# Side-chain substitutions in a minibinder against a viral thiol oxidase

The site on this thiol oxidase, a sequence from a viral metagenome that may represent one domain, posed a problem of mixed chemistry. Its helices presented leucine, methionine and aromatic side chains among polar groups, lysines and arginines. A binder had to cover the greasy patches without stranding the charges beside them.

Target sequence: MTKLWGPLGWMTLHSVSLIYPDAPTPEERAIAAKFIDLFGKTITCIFCKNHFASMYALYRAAHPEYLNSKQDFALFVFRAHNTVNKRLDKPRISTVSDCLKTLENNTVNTSFSQFRMSYLLYLSRIWGQDFSGEGRMLQRDVRELFQINSDYWTPRELTSIPELAEADIITSVDRFDAVASFTGNVVPVKVGFAGGRLKLGRR

Starting binder, 70 residues: MKMTPKQQFRSLFEQMEEIAERHEKAGNDFFEFTADLSSPVKEMDSLVKKNGLGVDFFLDDFDEDEDEDE

This is the structural model for those sequences.
């Protein structure tokens, strides 16, 4: 039951990174940050969810620029995906151009938007069956993911894969694995930086 | 043979999980999985459009099918 979050979830993250603006506004950066936060909270495998949360916190600390451009966002997703695959002893893709070629091939007959919709419906099925208090909160998070996808990502859907510059997407993965043992030293919330001034349909 | 939209979505997710299990057993990577998921993903999109469905459809009454009633 949890096996689909990987293939559909990674396609979801890759797709939004490729349609993200080259020069996002502060509001657009906030939308993407909220989407990634909700994505992490709704991962259906608890061990995968905890790993993603730890990895994402470490990446943000090392790469605060990760949402400053489409290039930066795409690199985050490629590196995150390779980090997970290294931990699972799965093959990794070593160059940006090979990643883009594979994503292009995977979307010849089925669009990124269709993969994202399947993922959101998958999350709806899984969390819709959870009647606990936590499950109800996750159901609300899934509705917000759907809202952001409908209001922001889908209208931006591109007809072709964008061009991206090559960068190292392999070596940084190994550093994340090494730093994961120090996650207890991260002090993210004490900075008072929690002015959550997001305008993502927050009324 | 008269499946409801919810039963059709359930069948499609079961097909996708079966595909994922085969690829996991074979040790195949994510991108090989994705290629084989294209058909059920496209069919799912068609059902959404045909039935006017959104995420609320599944969150509000997904378990109403009573398929575990023996």
């Amino acid at each position: 039951m949890t096996k689909l979050w990987g293939p559909l979830g990674w396609m979801t993250l890759h797709s939004v990174s490729l349609i993200y603006p080259d020069a996002p506004t502060p509001e657009e950066r906030a939308i993407a940050a909220k989407f990634i936060d909700l994505f992490g909270k709704t991962i259906t495998c608890i061990f995968c969810k905890n790993h993603f949360a730890s990895m994402y916190a470490l990446y943000r600390a090392a790469h605060p620029e990760y949402l400053n451009s489409k290039q930066d966002f795409a690199l985050f997703v490629f590196r995150a995906h390779n980090t997970v695959n290294k931990r699972l002893d799965k093959p990794r893709i070593s160059t940006v151009s090979d990643c883009l070629k594979t994503l292009e091939n995977n979307t010849v007959n089925t669009s990124f938007s269709q993969f994202r919709m399947s993922y959101l419906l998958y999350l709806s099925r899984i969390w819709g069956q959870d009647f606990s208090g936590e499950g109800r909160m996750l159901q609300r998070d899934v509705r917000e993911l759907f809202q952001i996808n409908s209001d922001y990502w889908t209208p931006r859907e591109l007809t072709s894969i964008p061009e991206l510059a090559e960068a190292d997407i392999i070596t940084s993965v190994d550093r994340f694995d090494a730093v994961a043992s120090f996650t207890g030293n991260v002090v993210p919330v004490k900075v008072g930086f929690a002015g959550g001034r997001l305008k993502l349909g927050r009324r | 043979m008269k499946m409801t939209p919810k039963q059709q979505f359930r069948s499609l997710f079961e097909q996708m999980e079966e595909i994922a299990e085969r690829h996991e057993k074979a040790g195949n990577d994510f991108f090989e999985f994705t290629a084989d998921l294209s058909s059920p993903v496209k069919e799912m999109d068609s059902l959404v459009k045909k039935n006017g469905l959104g995420v609320d459809f599944f969150l509000d009454d997904f378990d109403e099918d009573e398929d575990e009633d023996e």

The starting binder met the target with three helices, and every substitution was made in the best binder so far, called the working design. All structures and effects on binding were computed, and none was tested experimentally.

## Trial 1: Ser21 and Asn42

Serine in place of Glu21 and asparagine in place of Lys42 were predicted to weaken affinity greatly, and were discarded. Glu21 had only grazed target Lys3, whereas Lys42 had hydrogen-bonded to the backbone of target Asn109. Asparagine may have been too short for that bond, but the variant could not be placed reliably enough to tell.

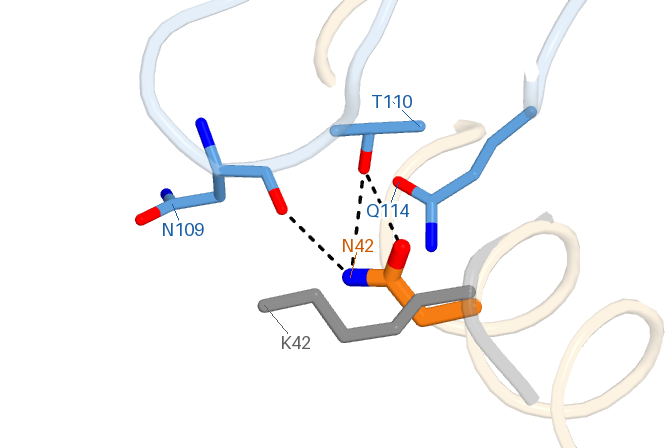
Asparagine (orange) in place of Lys42 (gray), with target Asn109, Thr110 and Gln114 (blue). Each close-up shows one of several predicted models, with close polar atoms joined by dashes; only those that persist from model to model count as bonds in the text.

## Trial 2: Glu39, Thr45 and Glu46

With glutamate in place of Ser39, threonine in place of Asp45 and glutamate in place of Ser46, predicted binding held steady, so the working design stood. Positions 39 and 46 made no lasting contact before or after. Thr45 kept the hydrogen bond to target Gln114 and added packing against Met117, while binder Phe31 lost target Leu103.

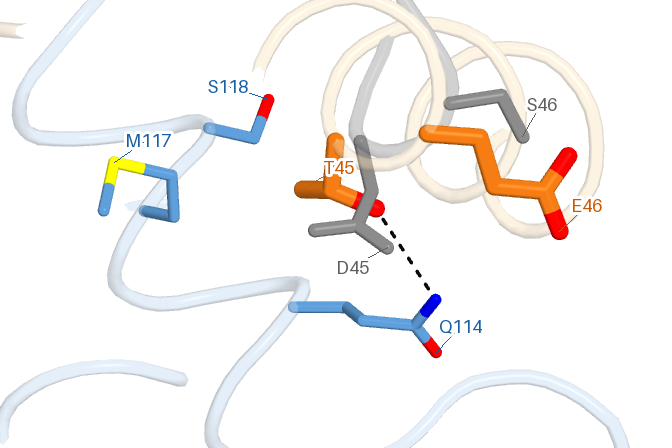
Threonine in place of Asp45 and glutamate in place of Ser46, with target Gln114, Met117 and Ser118.

## Trial 3: Thr31, Asn56, Tyr58 and Lys62

Threonine in place of Phe31, asparagine in place of Asp56, tyrosine in place of Phe58 and lysine in place of Phe62 probably made a worse binder, and were dropped. Phe31 had covered target Ile93, Thr102 and Leu103; the small threonine reached only Thr102. Neutral Asn56 gave up the salt bridge to target Arg143. Either loss could have outweighed Tyr58's new packing on target Arg125 and Lys62's hydrogen bond to target Gln139.

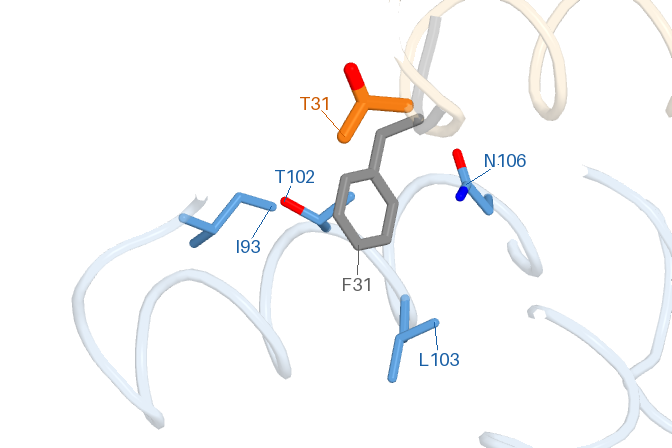
Threonine in place of Phe31, with target Ile93, Thr102, Leu103 and Asn106.

## Trial 4: Lys10, Asn38 and Glu45

By the model's reckoning, lysine in place of Arg10, asparagine in place of Ser38 and glutamate in place of Asp45 bound more weakly than the working design, which stayed. Lys10 eased a like-charge approach to target Arg125, and Glu45 still bonded to target Gln114. Asn38, however, merely rested against target Thr110, where serine had made a backbone hydrogen bond. That was a plausible cost, as was binder Leu37's separation from target Pro7.

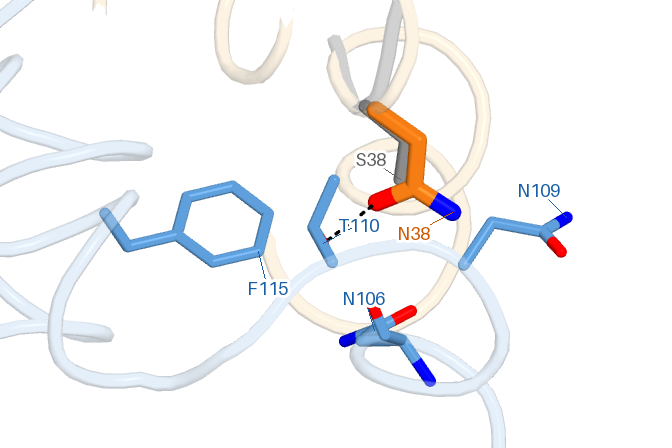
Asparagine in place of Ser38, with target Asn106, Asn109, Thr110 and Phe115.

## Trial 5: Asp24, Val34 and Met59

Aspartate in place of Glu24, valine in place of Thr34 and methionine in place of Leu59 were expected to enhance engagement, and all were carried forward. Valine, shaped like threonine but without the hydroxyl, kept target Met11, Asn106 and Phe115 and added Pro7. The longer Met59 extended its packing to target Val142, and binder Ser38 gained a hydrogen bond to target Thr110. Together these may have outweighed the salt bridge to target Lys90 lost at position 24.

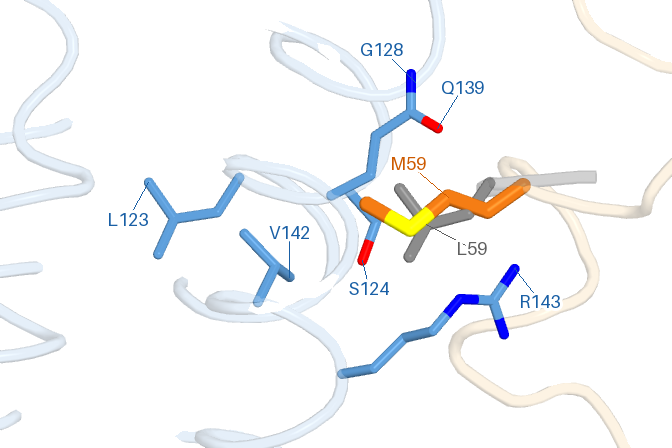
Methionine in place of Leu59, with target Leu123, Ser124, Gly128, Gln139, Val142 and Arg143.

## Trial 6: Val16, Gln20, Tyr30 and Gln70

Predicted affinity fell sharply with valine in place of Met16, glutamine in place of Ala20, tyrosine in place of Phe30 and glutamine in place of Glu70, and none was kept. Met16 and Ala20 had lain against target Leu4, and Phe30 against target Pro7; Glu70 had no partner. Added polar bulk at 20 or 30 might have disrupted that packing, but no dependable model of the complex emerged.

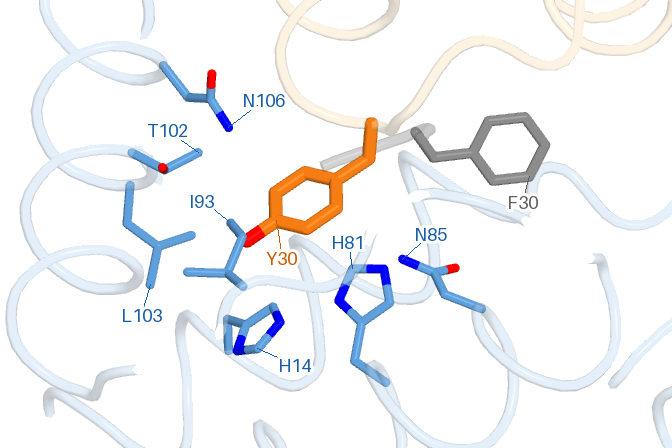
Tyrosine in place of Phe30, with target His14, His81, Asn85, Ile93, Thr102, Leu103 and Asn106.

## Trial 7: Arg24, Ile28, Val29 and Ser42

Arginine in place of Asp24, isoleucine in place of Asn28, valine in place of Asp29 and serine in place of Lys42 weakened modelled affinity and were set aside. Ser42 lost lysine's hold on target Asn109 and Thr110, and binder Ser38 lost a hydrogen bond to Thr110, again suggesting that position 42 needed reach. Arg24 also put positive charge near target Lys90. Val29 simply kept the contact with target Pro91, which Ile28 only brushed.

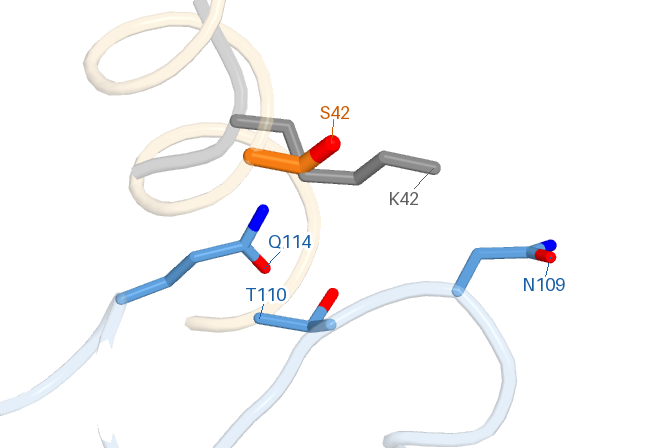
Serine in place of Lys42, with target Asn109, Thr110 and Gln114.

## Trial 8: Ala37 and Phe59

Computed binding was about level with alanine in place of Leu37 and phenylalanine in place of Met59, leaving the working design unchanged. Alanine gave up target Pro7 and Leu8, while the broad ring of Phe59 kept methionine's partners and added target Gly128. The two effects may have cancelled, or both may have been small.

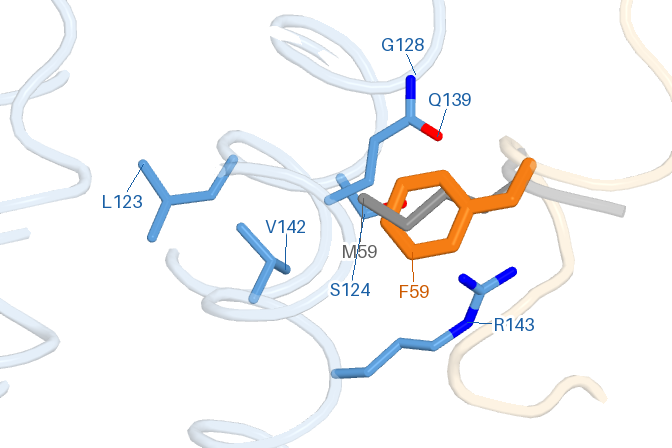
Phenylalanine in place of Met59, with target Leu123, Ser124, Gly128, Gln139, Val142 and Arg143.

## Trial 9: Phe17, Phe35 and Leu60

Phenylalanine in place of both Glu17 and Ala35, with leucine in place of Asp60, probably made a much worse binder and went no further. Phe17 added target Tyr122 to its Leu4 contact, Phe35 only skimmed target Asn106, and Leu60 lost a marginal approach to target Arg143. Binder Ser38 also lost a hydrogen bond to target Thr110. These contacts hardly explained so large a fall, though leaving greasy side chains exposed may have contributed.

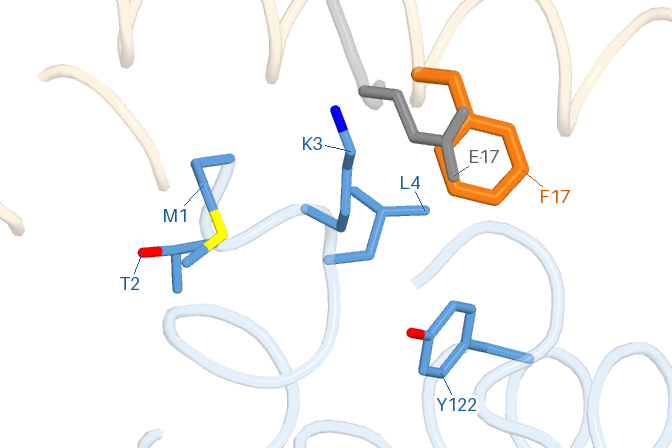
Phenylalanine in place of Glu17, with target Met1, Thr2, Lys3, Leu4 and Tyr122.

## Trial 10: Asp32, Tyr37 and Leu64

In the model, aspartate in place of Glu32, tyrosine in place of Leu37 and leucine in place of Glu64 bound about as well as the working design, which was retained. Tyr37 stayed on target Pro7 and traded Leu8 for Phe115, apparently an even exchange. Position 32 stayed clear of the target, and Leu64 lost a contact with target Phe131.

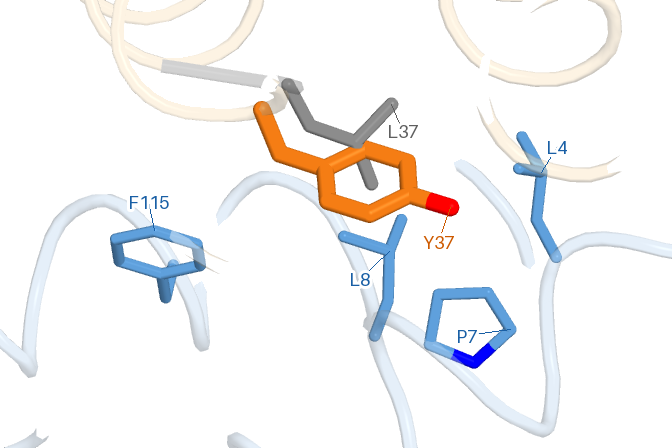
Tyrosine in place of Leu37, with target Leu4, Pro7, Leu8 and Phe115.

## Trial 11: Asp17, Thr45, Glu56 and Ser64

Aspartate in place of Glu17, threonine in place of Asp45, glutamate in place of Asp56 and serine in place of Glu64 were predicted to enhance engagement, and entered the working design. Thr45 again added target Met117, and Glu56 preserved the bridge to target Arg143. Asp17 loosened from target Leu4, and Ser64 left target Phe131. Elsewhere, binder Glu21 and Asp63 formed salt bridges to target Lys3 and Arg125, respectively. Since Thr45 had appeared in a neutral trial, better charge pairing was a reasonable explanation, though no substitution was isolated.

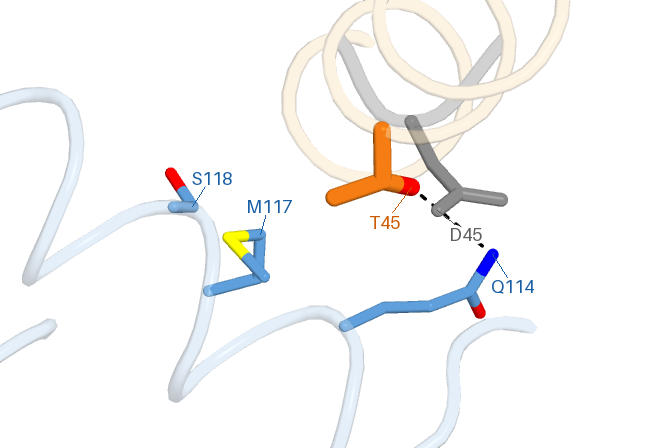
Threonine in place of Asp45, with target Gln114, Met117 and Ser118.

## Trial 12: Ala28 and Pro55

The modelled affinity was maintained with alanine in place of Asn28 and proline in place of Val55; neither was adopted. Position 28 had no stable partner either way. Proline lost valine's contact with target Arg143 but still lay against Phe146, so a compact nonpolar side chain seemed sufficient there.

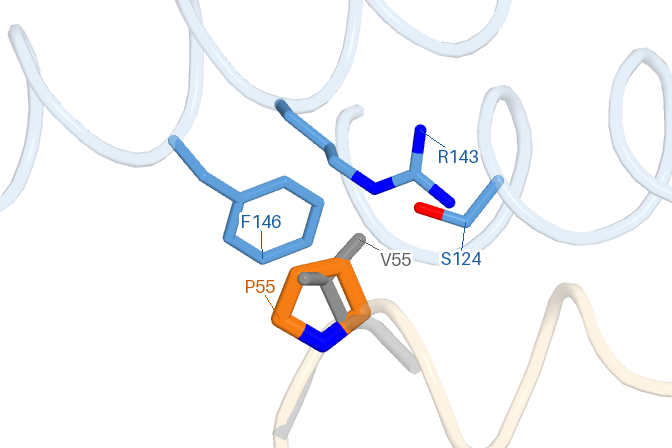
Proline in place of Val55, with target Ser124, Arg143 and Phe146.

## Trial 13: Ala28 and Arg42

Alanine in place of Asn28 and arginine in place of Lys42 left predicted affinity much as it was, and were not kept. Arginine, long and rich in donors, preserved the bond to the backbone of target Asn109, packed against that residue and added a hydrogen bond to Thr110. Ala28 merely grazed target Lys90, and binder Met59 lost target Gly128. The extra bond brought no evident net gain.

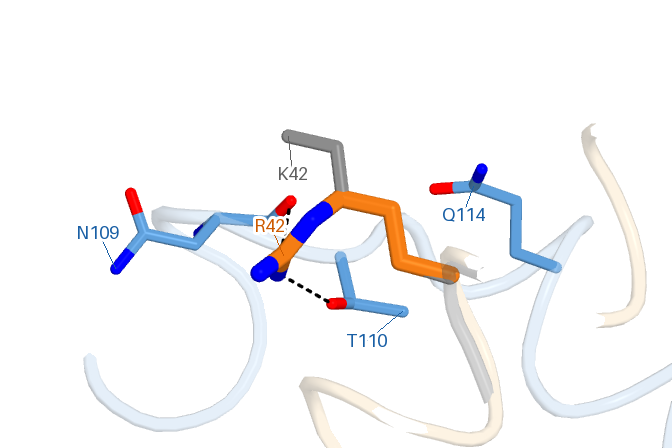
Arginine in place of Lys42, with target Asn109, Thr110 and Gln114.

## Trial 14: Thr33 and Arg42

Predicted binding improved with threonine in place of Phe33 and arginine in place of Lys42, and both were carried forward. Arg42 made the same contacts as in the preceding trial, and Thr33 still touched target Pro7 with far less bulk. Binder Asp24 gained a bridge to target Lys90, while binder Glu21 lost its bridge to target Lys3. The comparison pointed toward Thr33, perhaps by letting the helix settle differently, but it was never tried without Arg42.

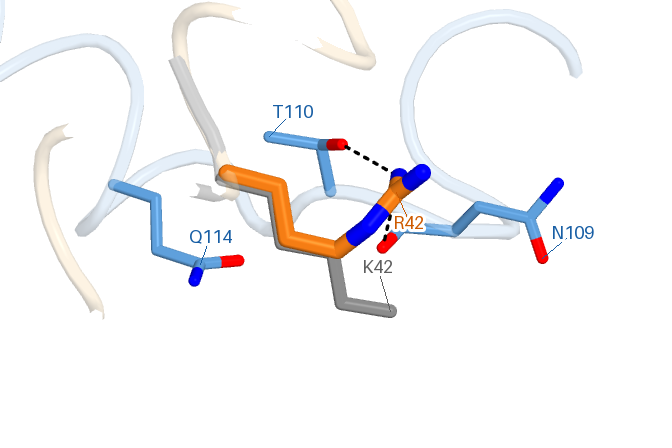
Arginine in place of Lys42, with target Asn109, Thr110 and Gln114.

## Trial 15: Tyr37 and Val45

Tyrosine in place of Leu37 and valine in place of Thr45 probably gave a worse binder, and were discarded. Tyr37 kept leucine's contacts with target Leu4 and Pro7, though binder Thr33 lost Pro7. Valine packed on target Gln114 and Met117 as threonine had, but lacked the hydroxyl to bond to Gln114. Because Tyr37 had been tolerated earlier, that missing bond was the likelier cause.

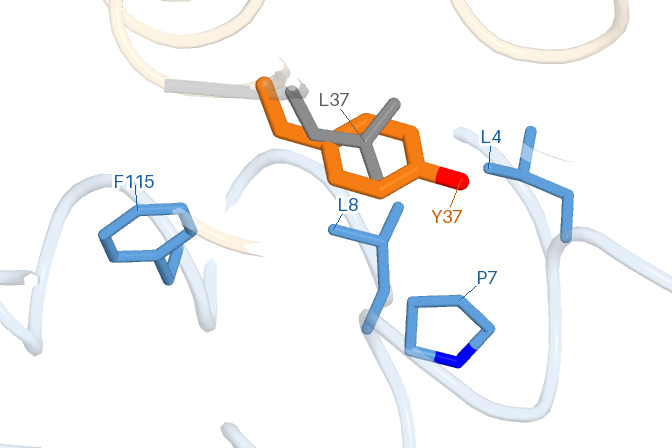
Tyrosine in place of Leu37, with target Leu4, Pro7, Leu8 and Phe115.

## What the predictions favored

The best design came from trial 14 and carried the substitutions of trials 5, 11 and 14. It was predicted to bind far better than the start, with a confidently modelled interface.

Final binder: MKMTPKQQFRSLFEQMDEIAERHDKAGNDFFETVADLSSPVREMTSLVKKNGLGVEFFMDDFDSDEDEDE

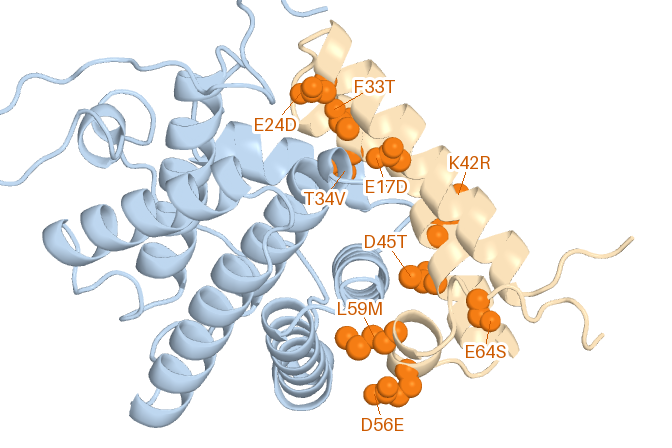
The final complex, with the target pale blue, the binder pale orange and side chains that differ from the start as orange spheres.

The predictions favored a nonpolar core carried largely by the binder's second helix: Phe30 against target Pro7, Trp10, Met11, His14 and His81, Phe31 over target Ile93 and Leu103, and Val34 and Val41 on target Phe115. Binder Phe13, Met44 and Phe58 converged on target Leu121, while Met16 and Ala20 covered target Leu4. A large hydrophobic side chain suited position 59, beside target Val142, whereas 33 needed no ring and 37 and 55 seemed tolerant.

Around that core, the models favored serine at 38 for target Thr110, a long donor at 42 for the target Asn109 backbone, and a hydrogen-bonding side chain such as threonine at 45 for target Gln114. Acids at 24, 56, 60 and 63 met the target's Lys3, Lys90, Arg143 and Arg125. Although substitutions always came in groups, the predictions argued against shrinking 31 or 42, removing those polar anchors, and adding hydrophobic bulk at the rim.